# Recognition of a bacterial cytochrome c by a nanobody

A surface that mixes hydrocarbon with exposed amides poses a double problem: a binder must cover the nonpolar groups while replacing the water it strips from the polar ones. The site on this cytochrome c, from candidate phyla bacteria, was such a surface, built from helices and loops.

Target sequence: MRGSGGRRAVTRRGAVAGRLLVLLVAALASDGAGADATAQSQIARGRALYVQYCFACHLPGSVGPELTREVLAGMGTARNLFNFIRTAMPQNAPGSLTDQEYWDILAHMLVEAGLLPAEMRPGPETADSIRLAP

Starting nanobody: QVQLVESGGGLVQPGGSLRLSCAASRSISSINYVGWYRQAPGKERESVASHYVGIGTFYADSVKGRFTISRDNAKNTVYLQMNSLKPEDTAVYYCTTFDFRTGEASWGQGTQVTVSS

Computed backbone of the complex, before any changes:
């Protein structure tokens, strides 16, 4: 007779309860922390790239337009903005960054301009659904 | 999609002038961005002149005061007037347009400009 013998039935119930609580805590920790950290990491990378490749040209009176909320909103969607900057920017080396670097820069610009909530991650999957309206 | 054809390139002496033309295959009235880029041998392509409708016109520091971008809406043509040319301006010059409403970019095939000393 296996499994039903008097060997284990009473002692295992405490262990099952403890494992259930651990699994619940682990599930909660992974869901919230991962999503927020990924969005903030993208914005931070985008800011560093913006300072390195974009900032000097987009100051008032410099060689590019000031990147105001109105200028950025005029692009319509994150897709259109991405397509433009990937094609045309930076002026001294158009198209020289990776697609991910352009998405990171776009995240910084849109959050800074108040056109994107800081928890959203712009990218190929969200590009058409992120509308840039006042 | 708009097709673009550049013309007006050629050989010119230092200090000379050229006017590049960029003819569009149809109306460019909906086009929000027009630009001129250049690529010298062994170098990355770079913007030399940009016009953003409703915002302004912008030039690379290396050409500011010497180059002028313009457009003629009646002829569906974008121009680059290049004055006081230098050997360092030698490159293939490309016209580009971008439609902010559709996200569509168009590029021409390029025209060679050679400034020989």
């Amino acid at each position: 007779m296996r499994g039903s013998g008097g060997r284990r039935a009473v002692t295992r119930r405490g262990a099952v309860a403890g494992r259930l609580l651990v699994l619940l805590v682990a599930a909660l920790a992974s869901d919230g922390a991962g999503a927020d950290a990924t969005a903030q990491s993208q914005i931070a990378r985008g800011r560093a790239l913006y300072v390195q490749y974009c900032f000097a040209c987009h100051l008032p009176g410099s060689v590019g337009p000031e990147l105001t909320r109105e200028v950025l909103a005029g692009m319509g969607t994150a897709r259109n903005l991405f397509n433009f900057i990937r094609t045309a920017m930076p002026q001294n080396a158009p198209g020289s960054l990776t697609d991910q670097e352009y998405w990171d820069i776009l995240a910084h610009m849109l959050v800074e301009a108040g056109l994107l909530p800081a928890e959203m991650r712009p990218g190929p999957e969200t590009a058409d659904s992120i509308r840039l309206a006042p | 999609q708009v097709q673009l054809v550049e013309s007006g390139g050629g050989l010119v002496q230092p200090g000379g002038s050229l006017r590049l033309s960029c003819a569009a295959s149809r109306s460019i009235s909906s086009i929000n961005y027009v630009g001129w880029y250049r690529q010298a041998p062994g170098k990355e392509r770079e913007s030399v002149a940009s016009h953003y409708v409703g915002i302004g016109t912008f030039y690379a520091d290396s050409v500011k005061g010497r180059f002028t971008i313009s457009r003629d809406n009646a002829k569906n043509t974008v121009y680059l007037q290049m004055n006081s040319l230098k050997p360092e301006d030698t490159a293939v010059y490309y016209c580009t347009t971008f439609d902010f409403r559709t996200g569509e970019a168009s590029w021409g095939q390029g025209t060679q400009v050679t400034v020989s000393s």

Every structure and binding outcome described here was computed, not measured. Residues are numbered sequentially along each chain, without an antibody numbering scheme. Each mutant was made from the best design so far and compared with it.

## Y52L

The binder's Y52, in CDR2, lay against target P65 and F84. With leucine there, predicted binding dropped. No reliable complex emerged; a shorter, branched side chain may have been unable to span the two target rings.

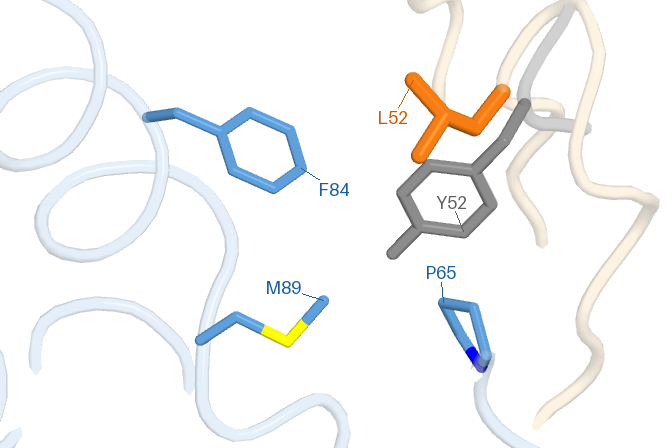
Y52L beside target P65, F84 and M89, with the old side chain gray, the new one orange and target residues blue. Dashes in these pictures mark polar contacts in a single prediction; only those that persist from model to model count as bonds in the text.

## Y52R + F100V

This mutant replaced Y52 along with CDR3's F100, which touched target M75 and F84 and hydrogen-bonded through its backbone to N80. The pair was a predicted loser. Its placement was uncertain, and either lost ring could have been responsible.

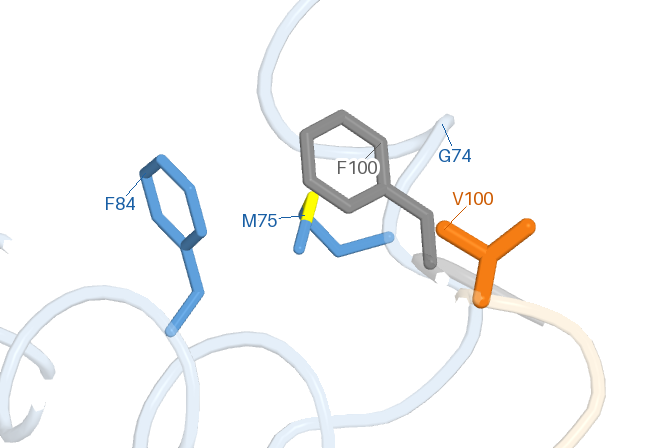
F100V beside target G74, M75 and F84.

## F58I + F98V

F58 in CDR2 covered the target's V63, G64 and P65, while F98 in CDR3 met target N83 and F84. Modelled binding went down. No dependable pose remained, perhaps because branched side chains substituted poorly for flat faces.

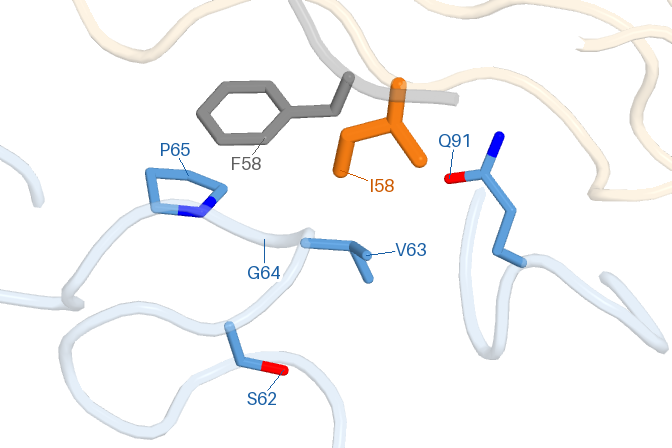
F58I with target S62 to P65 and Q91.

## Y52G + F58H

Both CDR2 rings that touched target P65 were exchanged here. The predicted interaction suffered. The model settled on no clear arrangement; glycine's missing side chain and histidine's greater polarity were both plausible causes.

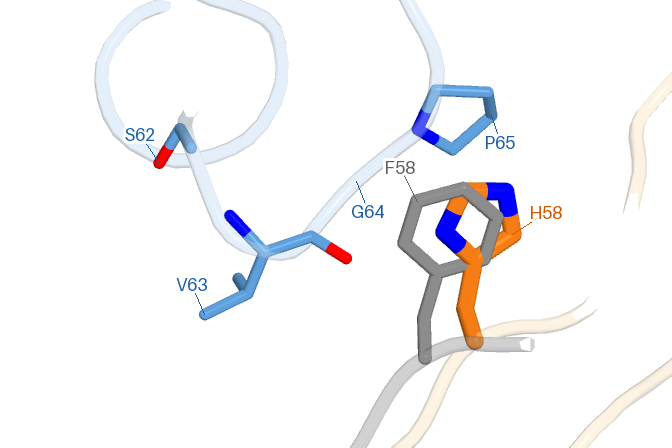
F58H alongside target S62 to P65.

## F98V

The binder's F98, which rested on target N83 and F84, was now changed alone. Computed binding fell. With no trustworthy pose, the reason could only be inferred: valine probably lacked the reach to cover this part of the helix.

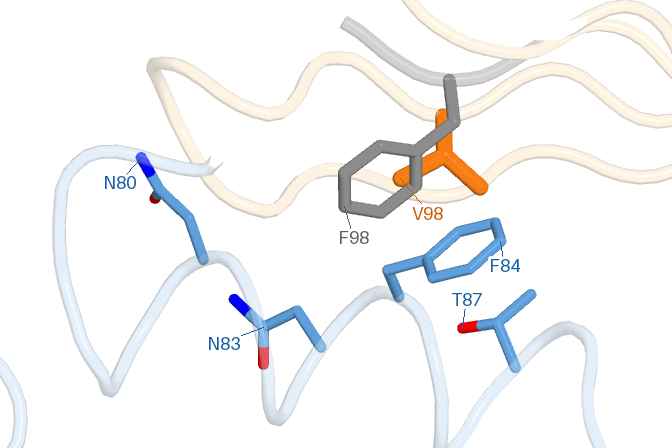
F98V near target N80, N83, F84 and T87.

## I31S + Y52V

I31 in CDR1 had no steady target contact, whereas Y52 bridged target P65 and F84. The combination lost out in the prediction. The binder had no well-defined position, which echoed Y52L, although an effect of I31S could not be excluded.

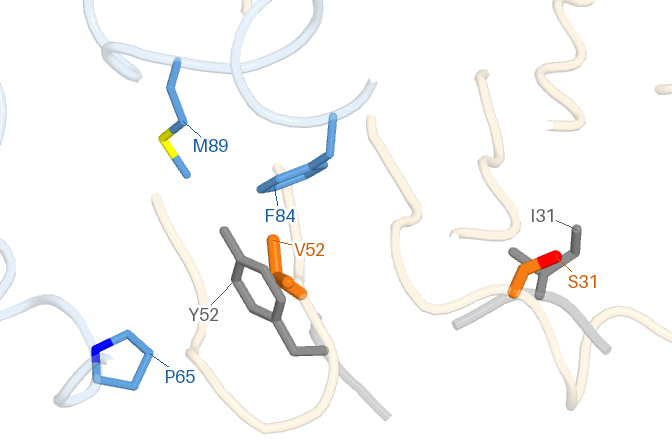
Y52V and I31S, shown with target P65, F84 and M89.

## I55S + F58Y

In CDR2, I55 touched target V71, and F58 lay along the target loop from V63 to P65. Predicted binding went down. The geometry was unresolved, so the cost could have come from lost nonpolar contact or from tyrosine's added hydroxyl.

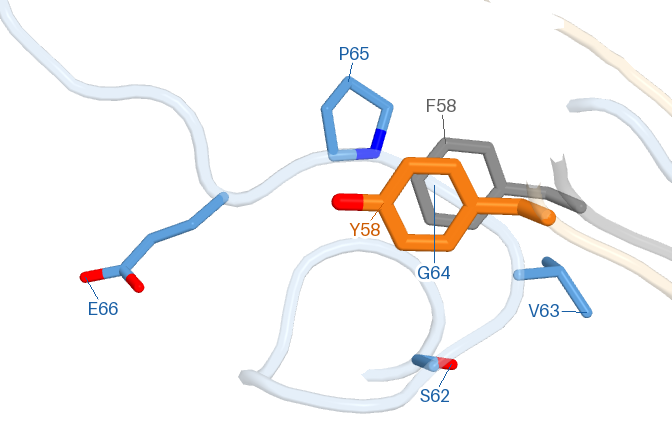
F58Y beside target S62 to E66.

## F58L + F98R

These substitutions replaced the binder's rings on the target's V63 to P65 loop and on its N83 and F84. The modelled interaction weakened. No convincing complex formed; a charge beside target F84 may have been costly, as may leucine's different shape.

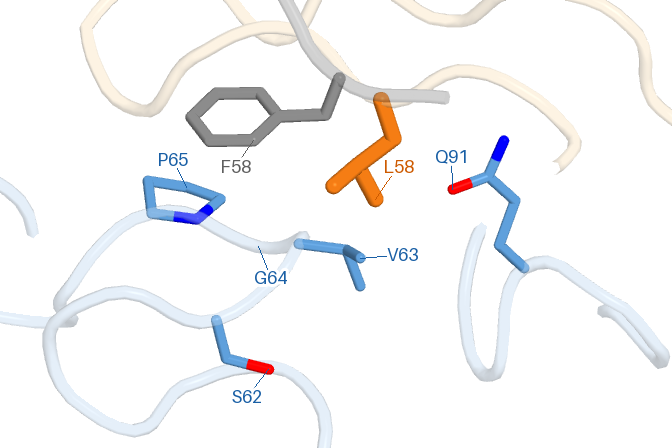
F58L with target S62 to P65 and Q91.

## F58S

Serine alone replaced the binder's ring over target V63, G64 and P65. Expected binding dropped. The pose became indeterminate. Glycine leaves a loop's backbone open to a flat ring, and serine probably could not supply such cover at target G64.

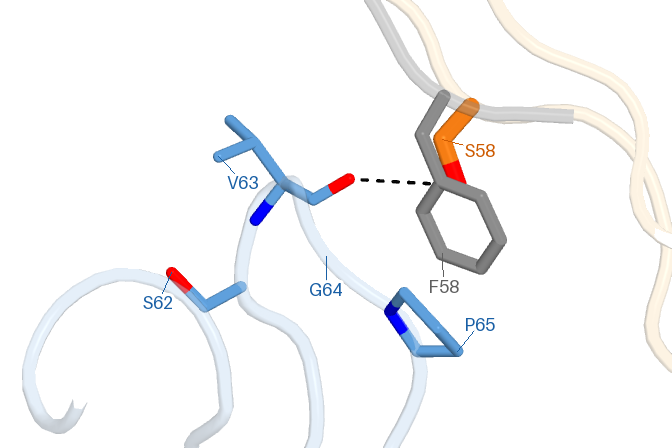
F58S next to target S62 to P65.

## Y33F + F100R

Y33 in CDR1 touched target F84, while F100 met target M75 and F84 and bonded through its backbone to N80. This pair was a predicted winner and was carried forward.

F33 still lay on target F84. R100 gave up the old ring's packing, kept the bond to target N80 and added a hydrogen bond to the backbone of target G74. Elsewhere, binder R45 came against target P94, and binder A105 against target T87. Arginine's long, hydrogen-donating side chain plausibly suited an exposed carbonyl, and removing the hydroxyl at position 33 may have eased burial. Neither substitution could be credited separately.

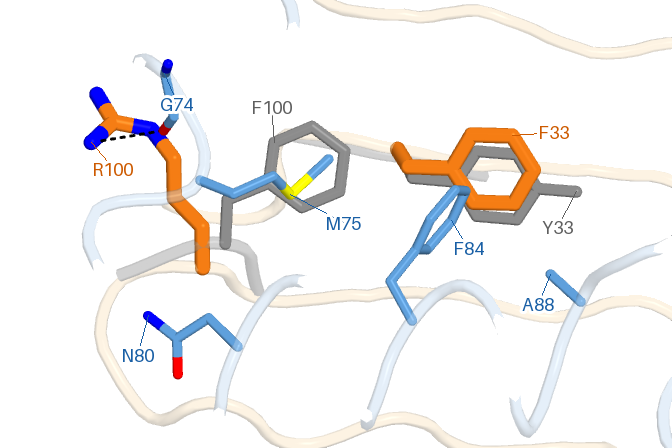
F100R and Y33F among target G74, M75, N80, F84 and A88.

## Y52Q

In the new background, binder Y52 still contacted target P65 and F84. With glutamine, predicted binding went down sharply. No credible pose was found, suggesting that a flexible amide, like leucine before it, could not stand in for the ring.

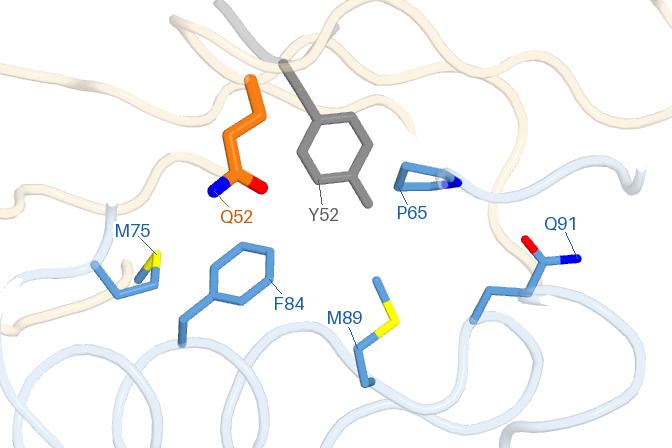
Y52Q amid target P65, M75, F84, M89 and Q91.

## F58G + R100D

Binder F58 covered the target's V63 to P65 loop, and binder R100 hydrogen-bonded to target G74 and N80. The computed interaction suffered severely. New contacts could not be assigned, but glycine offered no cover, and aspartate's side chain would not normally donate a hydrogen bond to a carbonyl.

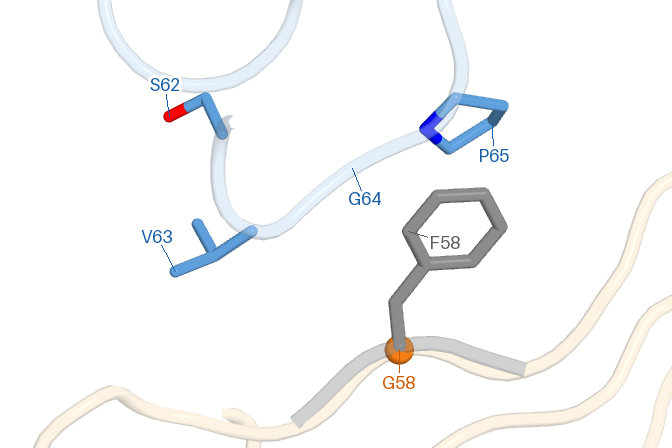
F58G, laid onto the earlier design's pose, with target S62 to P65.

## Y52G + R100I

This mutant removed the binder's ring on target P65 and F84, together with the arginine that reached target G74. Predicted binding fell steeply. The complex was poorly defined, possibly reflecting the loss of both packing and a hydrogen bond.

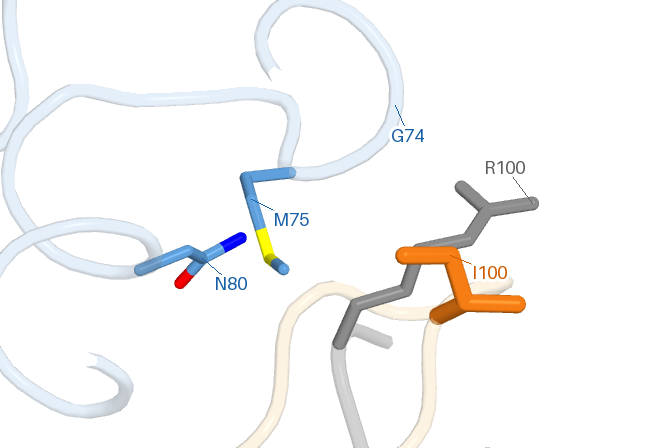
R100I near target G74, M75 and N80.

## A105L

A105 in CDR3 rested against target T87. Leucine there was a heavy loser in the prediction. The binder could not be placed with confidence, perhaps because a space that suited a methyl group could not hold a larger side chain.

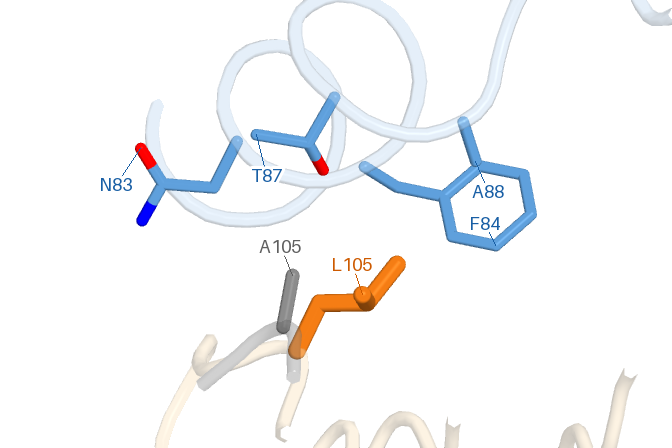
A105L beside target N83, F84, T87 and A88.

## Y52F + R100A

Binder Y52, on target P65 and F84, lost its hydroxyl, while R100, bonded to target G74, was cut back to alanine. Modelled binding went down greatly. No firm pose survived. Losing arginine might have sufficed, so the value of the hydroxyl remained unknown.

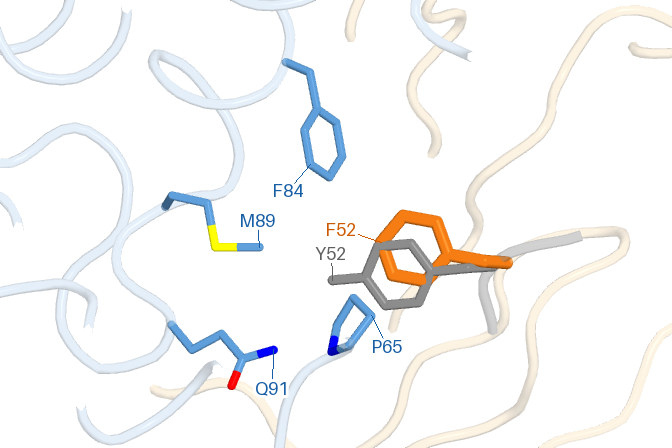
Y52F, laid onto the earlier design's pose, with target P65, F84, M89 and Q91.

## F33Y + I55V

Binder F33, on target F84, reverted to tyrosine, and I55, on target V71, was shortened by a carbon. The predicted interaction suffered badly. No reliable geometry showed why; the restored hydroxyl, the shorter reach or both may have mattered.

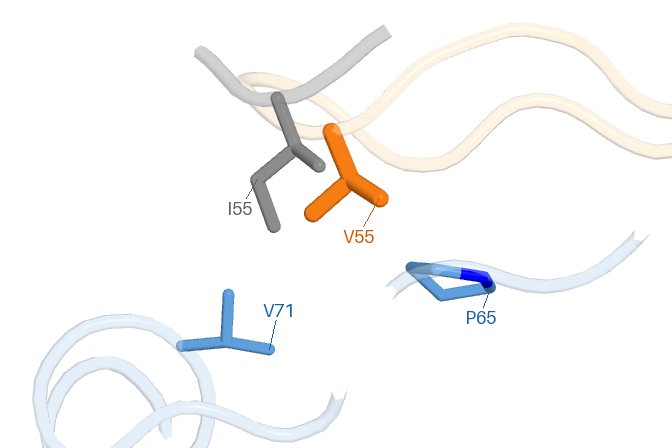
I55V with target P65 and V71.

## D99S

D99 in CDR3 made no lasting contact with the target. With serine, predicted binding rose, and the substitution was kept.

S99 had no steady target contact either, although the framework's Y37 regained its packing against target A88. The contacts did not readily explain the gain. Removing a charge between binder F98 and R100 may have helped the loop to settle.

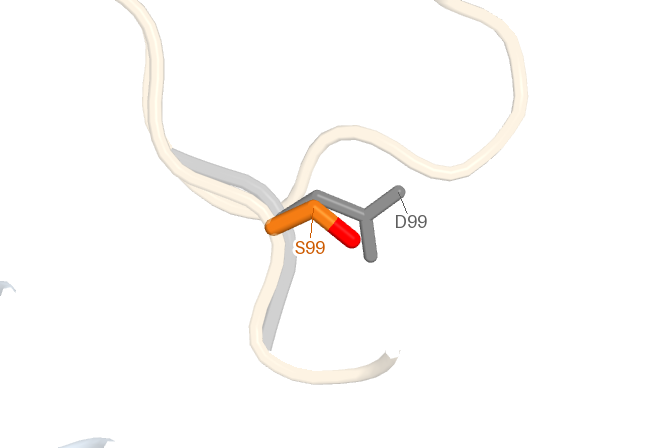
D99S, with no target residue close enough to be drawn.

## G103S

In the best design so far, G103 in CDR3 hydrogen-bonded through its backbone to target N83. Serine was a predicted winner and was retained.

S103 preserved that bond and added side-chain hydrogen bonds to target N80 and N83, while binder R100 came to lie against target N80. A small hydroxyl group, able both to donate and to accept, probably suited these amides on neighbouring turns of the helix.

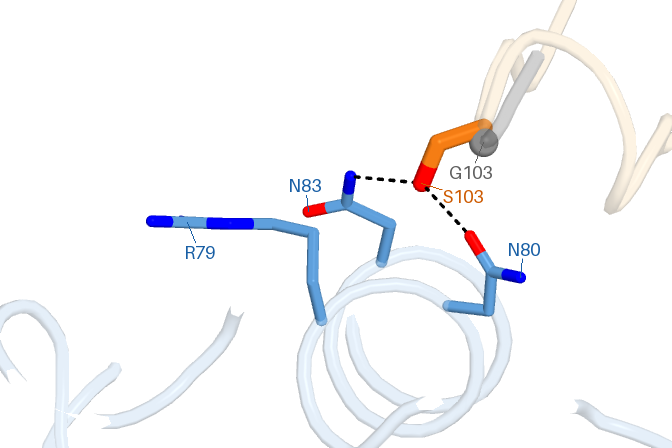
G103S beside target R79, N80 and N83.

## Y33F + D99S + F100R + G103S

The best design overall combined these substitutions. It was predicted to bind far better than the starting nanobody, with a confidently modelled interface.

Final sequence: QVQLVESGGGLVQPGGSLRLSCAASRSISSINFVGWYRQAPGKERESVASHYVGIGTFYADSVKGRFTISRDNAKNTVYLQMNSLKPEDTAVYYCTTFSRRTSEASWGQGTQVTVSS

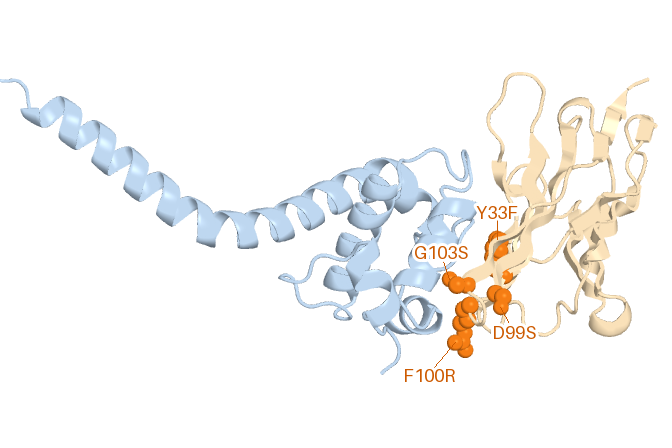
The whole final complex, with the target pale blue, the binder pale orange and side chains that differ from the start as orange spheres.

## What the target asked of a binder

The predictions favored aromatic cover for the nonpolar centre of the site: binder F33, Y52 and F98 around target F84, and binder F58 over the target's V63 to P65 loop. Single substitutions supported this at positions 52, 58 and 98. Binder I55 extended the cover to target V71, though it was never changed alone.

Around that centre, they favored hydrogen-bonding side chains: arginine at 100 toward the target's G74 backbone, introduced together with F33, and serine at 103 for target N80 and N83. Serine was preferred to aspartate at 99, and alanine to leucine at 105. The framework also took part, with Y37 and S47 bonding to the backbone of target A88 and Q91, respectively, and E44, R45 and W107 lying against the patch formed by target T87, A93 and P94.

The changes to avoid, by these predictions, were trading the rings at binder positions 52, 58 and 98 for smaller aliphatic or polar groups, and adding bulk opposite target T87.